A phenylalanine that met both helices of the starting binder was the landmark of this largely helical, hydrophobic site. The target was a TnsA endonuclease N-terminal domain-containing protein, and the design was a 66-residue minibinder. All structures, and all verdicts on whether binding rose, fell or held, were computed rather than measured.

Target sequence: MPVRKIPKNYRCITGIISAQKAVGEAGYEASLERDFLLLLEFDPDVKAFEVQPLRVNWRDQSGRRRRYTPDCRVEYIDGLRKPTIFEIKFRRSLWADWNKLRQAYRAAVHATAMEGFRFKILTEKEIRTTYLDCVKFLLPFVRRGTDHASKQFILSAIDKVRITSPRELMAGISDNPAENALLLPSLW

Starting binder: HKKKKEEKFLKYMRLFKLLIAIFAVLAEILIKSGNKDEIIKFYKKFKKELKKIQKKIIKDFNEIFQ

Predicted starting complex, target first:
């Protein structure tokens, strides 16, 4: 579960995505964080994730208590792969605030290592790629799903004609509307 | 007259829904493979073909309803 709710009117855009892999609410403060959560939902290696999973505490040179909450913890289907704590930041923000962020990140590396987790920082260079465009386009289709009978009918058509394009597949399937209606009821 | 035009439009909508279902199955297969390059290739190809089909449907819709 996330350690806190994200209230409206943060300094960044605040919203929530629908996510099957989320532990608790899949809230985000900025659009780059939203983009990262979409990549996690799409990734077959990801088992579960939790936004704002933990608080890292440390003391600065003056003895003042400081707190840092990483953006996300990710758990993988492969149990031999260590869970990873992610911090999501624009590169410009890293450069502008590095002296401040460096202290928090050093504390995060130590705290996450003590828990047996990895700590990683990701930026728009790793997140906003052609692959993200692909994920944003494909994810609604995958979530929609297809009933088992329709799925098996389509898979059989693919195997029978060695289909290389969606157009060829449609030509092979649409010849029998009554059969299509029995196998693909959501399309009638 | 109107009934025939509506039947043709409904047929196009059913074919479009069928395309979406086919795409969903193919995407699911490719996602399980974990091959990002193949997933990107599929995305680019499908996006291109979907735009062609969408333009054809819009064109036929305009001819039907003027």
């Amino acid at each position: 579960m996330p350690v806190r709710k994200i209230p409206k009117n943060y300094r960044c855009i605040t919203g929530i995505i629908s996510a099957q892999k989320a532990v608790g609410e899949a809230g985000y403060e900025a659009s780059l964080e939203r983009d990262f959560l979409l990549l996690l939902e799409f990734d077959p290696d990801v088992k579960a994730f939790e936004v704002q999973p933990l608080r890292v505490n440390w003391r600065d040179q003056s003895g003042r208590r400081r707190r840092y909450t990483p953006d996300c913890r990710v758990e993988y289907i492969d149990g031999l792969r260590k869970p990873t704590i992610f911090e999501i930041k624009f590169r410009r923000s890293l450069w502008a605030d590095w002296n401040k962020l460096r202290q928090a990140y050093r504390a995060a590396v130590h705290a996450t290592a003590m828990e047996g987790f990895r700590f990683k920082i990701l930026t728009e260079k790793e997140i906003r790629t052609t692959y993200l465009d692909c994920v944003k386009f494909l994810l609604p289709f995958v979530r929609r799903g297809t009933d088992h009978a329709s799925k098996q009918f389509i898979l059989s058509a693919i195997d029978k004609v060695r289909i290389t394009s969606p157009r060829e597949l449609m030509a092979g399937i649409s010849d029998n509307p009554a059969e299509n209606a029995l196998l693909l009821p959501s399309l009638w | 007259h109107k009934k025939k035009k509506e039947e043709k439009f409904l047929k196009y909508m059913r074919l479009f829904k069928l395309l979406i279902a086919i795409f969903a199955v193919l995407a699911e297969i490719l996602i399980k493979s974990g091959n990002k390059d193949e997933i990107i290739k599929f995305y680019k190809k499908f996006k291109k073909e979907l735009k062609k089909i969408q333009k054809k449907i819009i064109k036929d819709f305009n001819e039907i309803f003027q």

Each trial made substitutions in the parent, the best binder up to that point, and only improvements were carried forward.

## Trial 1: F9Y, F46Y

F9 in helix 1 had no steady contact, while F46 in helix 2 lay against target F137 and F141. With both changed to tyrosine, the binder was predicted to outperform the starting design and became the parent. Y9 stayed free, and Y46 met target P166 instead. Aromatic rings stack well on proline, making F46Y the likelier contributor, although it was not tested alone.

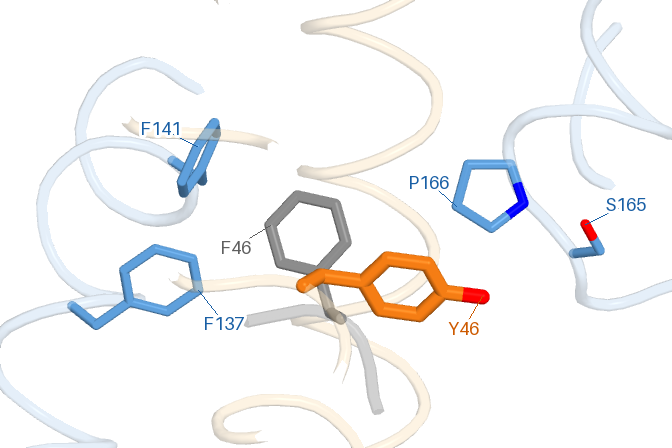
F46Y with target F137, F141, S165 and P166; the old side chain is gray, the new one orange and target residues blue. Only one of the repeated predictions is pictured each time, with dashes for its possible hydrogen bonds; the text follows the consensus of the predictions, so the two can differ.

## Trial 2: E28K, I39M, K47V, L50K

E28 formed a salt bridge with target K151, I39 touched target Y131, K47 grazed target F137, and L50 rested on target F137 and F141. The variant fell far short of the parent in predicted binding. No reliable pose emerged. Plausibly, E28K turned attraction into repulsion and L50K put charge on an aromatic patch, but neither was isolated.

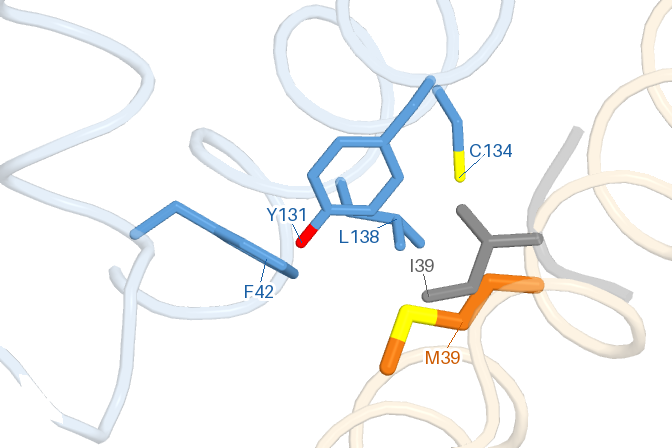
I39M with target F42, Y131, C134 and L138.

## Trial 3: I31Q

I31, in helix 1, leaned on target F42. When glutamine was modeled there, the complex was greatly stabilized, and this design became the parent. Q31 kept that contact, reached target V142 and hydrogen-bonded to the backbone of target F42. The gain probably came from satisfying a backbone polar group, which isoleucine's side chain cannot do.

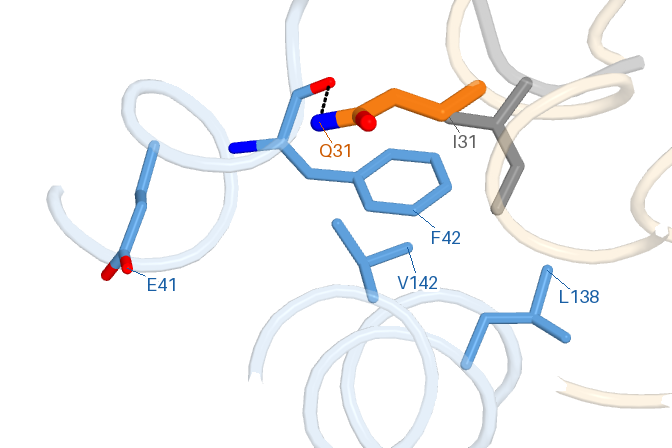
I31Q with target E41, F42, L138 and V142.

## Trial 4: K47A

K47, in helix 2, now lay against target F137. The alanine variant was predicted to perform about like the parent, which was retained. A47 still touched target F137, suggesting that lysine's length and charge added little.

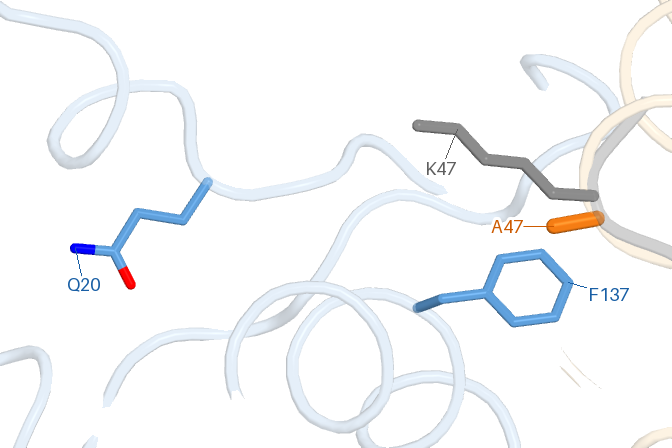
K47A with target Q20 and F137.

## Trial 5: K17Y, Q31R, Y46F, E49K

K17 touched target N9, Q31 held its backbone hydrogen bond, Y46 sat on target P166, and E49 had no steady partner. This combination bound less well than the parent in the prediction. R31 preserved the hydrogen bond, Y17 met target W188, F46 returned to target F137, and K49 stayed free. The pose shifted, pulling binder L15, L18 and L19 off target M170. That lost hydrophobic packing may explain the decline.

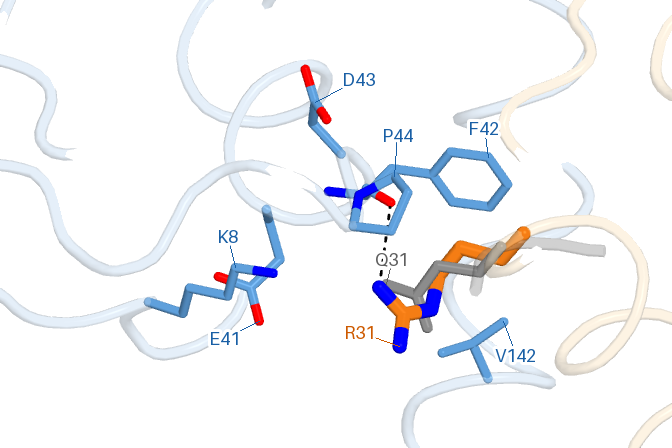
Q31R with target E41, F42, P44 and V142.

## Trial 6: Y46T, K47R

These helix 2 neighbors contacted target P166 and F137, respectively. Modeling both substitutions left the stability of the complex essentially unchanged, so the parent stayed. In a shifted pose, T46 touched target F137 and R47 lacked a steady contact. The tyrosine-proline pairing was apparently dispensable.

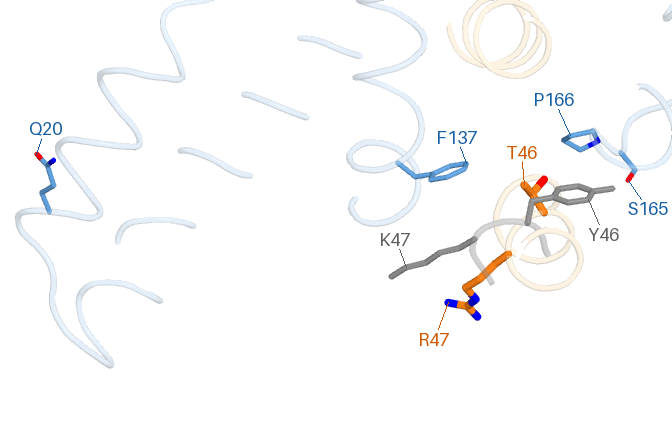
Y46T and K47R with target Q20, F137, S165 and P166.

## Trial 7: E6Y, L15W, A24L, Q54V

E6 had no steady contact; L15, A24 and Q54 touched target M170, G145 and I17, respectively. The resulting binder was predicted to underperform the parent. W15 added target S174, L24 spread across target F141, R144, G145 and T146, and Y6 and V54 found no lasting partner. The pose moved, and binder I20 and L50 lost target F141. The larger side chains may have displaced existing packing.

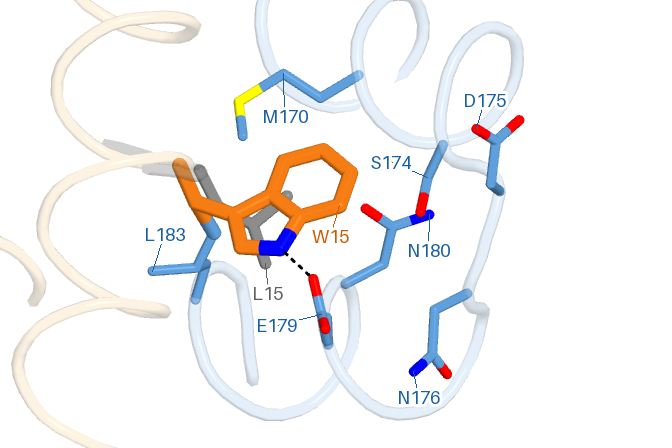
L15W with target M170, S174, N180 and L183.

## Trial 8: R14N, F61L

R14 had no steady partner, while F61, late in helix 2, touched target P7 and Y10. The variant roughly matched the parent in predicted binding and was set aside. Neither new residue held a contact, so the packing of F61 seemed to matter little.

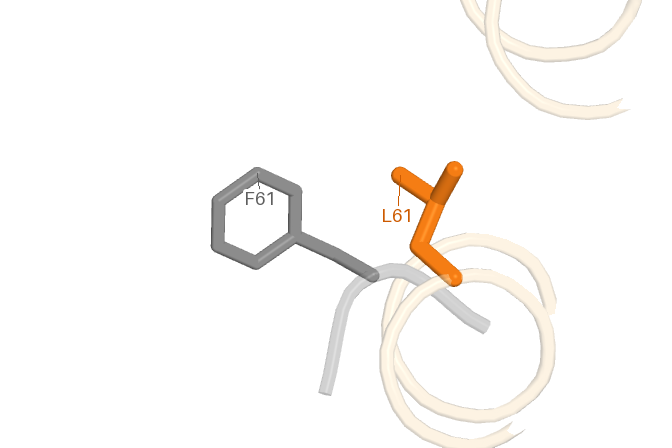
F61L, with the old binder overlaid on the new pose and no target residue close enough to draw.

## Trial 9: L18R, I22L, A24I, K36Q

L18 touched target M170 and I173, while I22 nestled among those residues and target I154, P166 and L169. A24 faced target G145, and K36 lay on target Y131. When these substitutions were modeled, the complex was destabilized. R18 gained a salt bridge to target D175 and a hydrogen bond to the target I173 backbone, and Q36 kept its partner. However, the pose shifted, R18 and L22 both lost target M170, and binder residues 22, 23 and 26 left target P166. The polar gains apparently could not repay that packing. I24 also spread toward target F141 as binder I20 lost it, echoing trial 7.

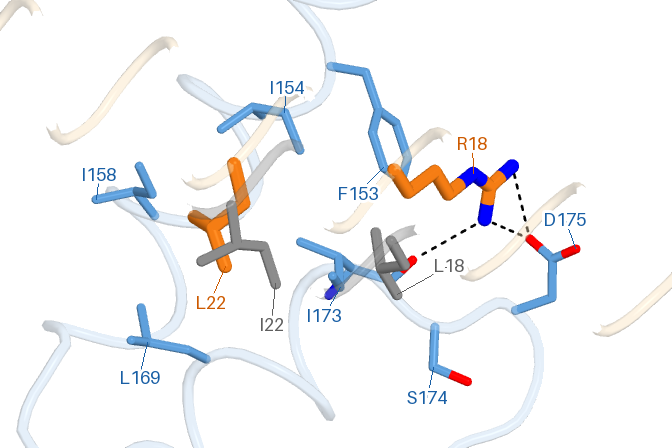
I22L and L18R with target F153, I154, L169, I173 and D175.

## Trial 10: L26M, Q31L, Y43K, F61Y

L26 touched target P166 and L169, Q31 bonded to the target F42 backbone, Y43 covered target D133, C134 and F137, and F61 met target P7 and Y10. This binder was predicted to do worse than the parent. M26 traded target L169 for T164, L31 packed without the hydrogen bond, K43 kept target C134 and F137, and Y61 was free. Given trial 3, the missing bond was a likely cost, as perhaps was the missing ring at binder position 43.

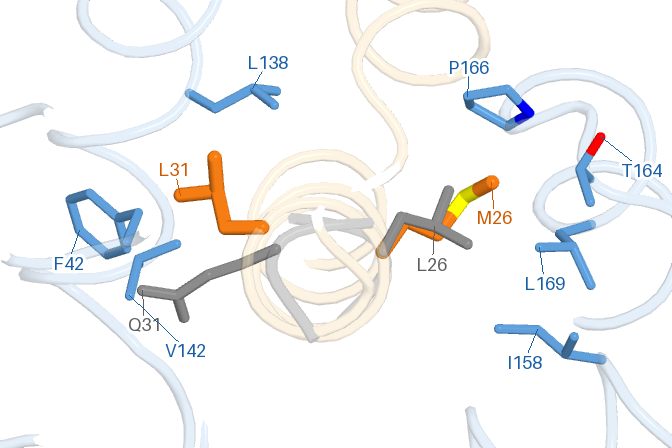
Q31L and L26M with target F42, L138, V142, T164, P166 and L169.

## Trial 11: A21I, I39Q, K47W, F61Y

A21 brushed target T146 and I154, and I39 lay among target F42, Y131 and C134. K47 touched target F137, and F61 touched target P7 and Y10. The variant surpassed the parent in predicted binding and replaced it. I21 settled on target T146, W47 lay against target F137, and Y61 only skimmed target K5. Q39 packed against target F42 and L138 and hydrogen-bonded to target Y131. Fuller packing and the new bond could both have helped, but the credit could not be divided.

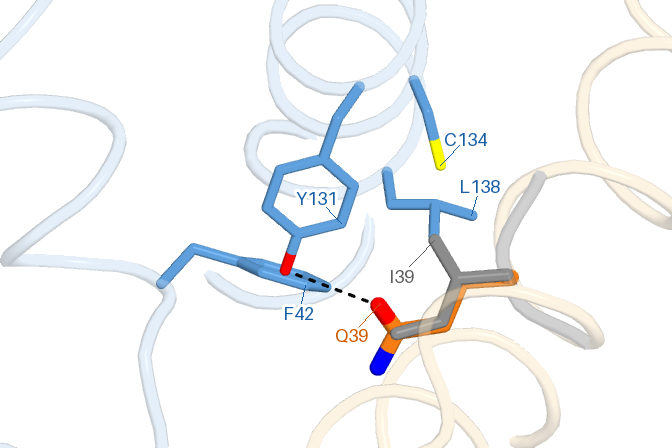
I39Q with target F42, Y131, C134 and L138.

## Trial 12: Y43R

Y43, in helix 2, spanned target D133, C134 and F137. Modeling arginine there severely destabilized the complex. No dependable pose remained. Although arginine could in principle pair with the aspartate, this surface seemed to need tyrosine's broad, uncharged ring.

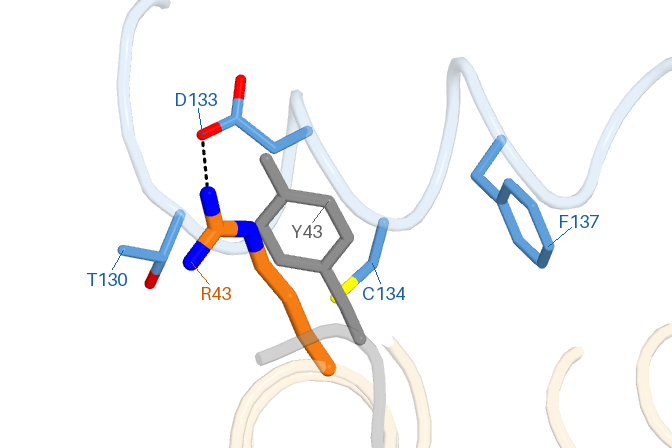
Y43R with target T130, D133, C134 and F137.

## Trial 13: Y43K, Q54E

Y43 had the same partners, and Q54 only grazed target I13. The binder was predicted to perform far below the parent. In a shifted pose, K43 touched only target T130, E54 met target F137, and binder Q39 lost its hydrogen bond. Removal of the tyrosine was the likelier cause, consistent with trials 10 and 12.

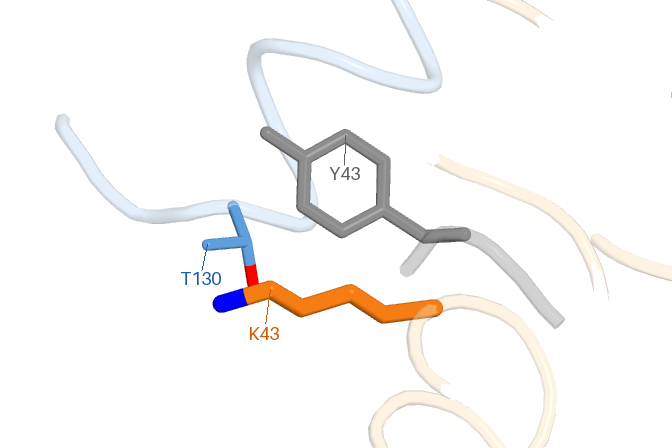
Y43K with target T130, the old binder overlaid on the new pose.

## Trial 14: Y46D

Y46 rested on target P166. The aspartate variant trailed the parent badly in predicted binding. D46 made only glancing contact with target T164, S165 and P166, the pose moved, binder L15 and L18 lost target M170, and binder I22 lost target P166. Since threonine had been tolerated in trial 6, negative charge beside a hydrophobic surface was a likelier problem than the missing ring.

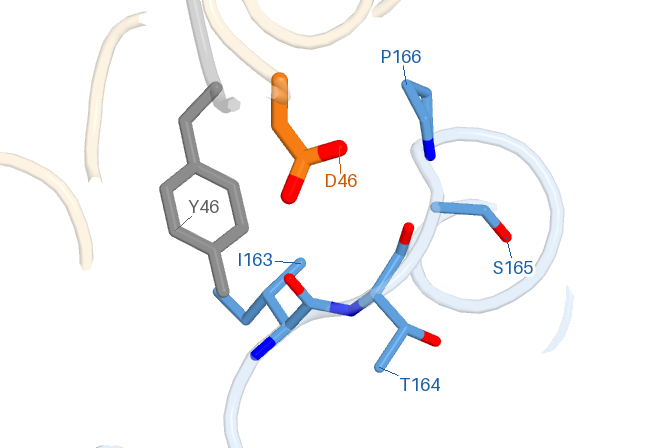
Y46D with target I163, T164, S165 and P166, the old binder overlaid on the new pose.

## Trial 15: I58S

I58, in helix 2, had no steady target contact. With serine modeled there, the complex was about as stable as before, and the parent stayed. S58 was equally unengaged. The hydrogen bond from binder Q39 to target Y131 disappeared, hinting that it was not essential.

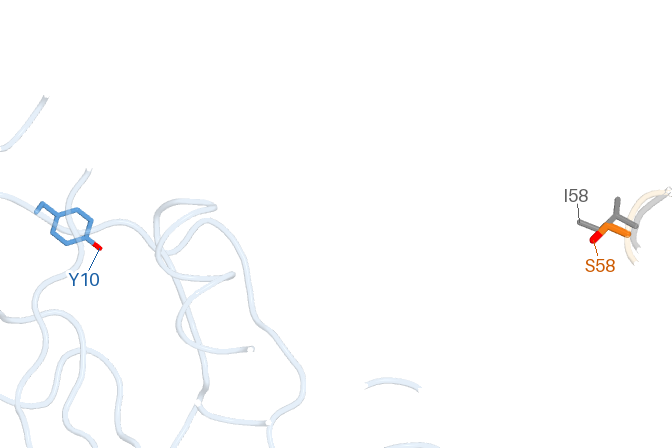
I58S with target Y10.

## What the predictions favored

The best design came from trial 11 and carried F9Y, A21I, I31Q, I39Q, F46Y, K47W and F61Y. It was predicted to bind far better than the starting binder, with a confidently modeled interface.

Final binder: HKKKKEEKYLKYMRLFKLLIIIFAVLAEILQKSGNKDEQIKFYKKYWKELKKIQKKIIKDYNEIFQ

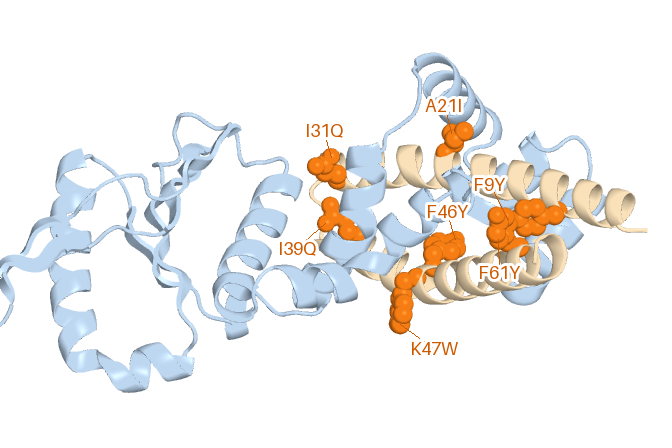
The final complex, with the target pale blue, the binder pale orange and side chains that differ from the start as orange spheres.

The predictions favored a hydrophobic core with selected polar contacts. Binder L15, L18, L19, I22 and L26 covered the patch around target P166, L169 and M170, and binder V25 met target I154 and L155. Binder I20, F23, Y43, W47 and L50 covered the aromatic surface of target F137 and F141.

The clearest preferences were for binder Q31, bonding to the target F42 backbone, and binder Y43, lying across target D133, C134 and F137. Binder position 46 did well with an uncharged residue, tyrosine in the best design. The salt bridge from binder E28 to target K151 looked worth keeping, although it was never tested alone. Binder positions 14, 47, 58 and 61 were forgiving.

The predictions argued against positive charge at binder position 43 and aspartate at 46. On evidence from combined substitutions only, they also discouraged lysine at binder positions 28 and 50, bulk at 24, and changes that pulled helix 1 away from target M170.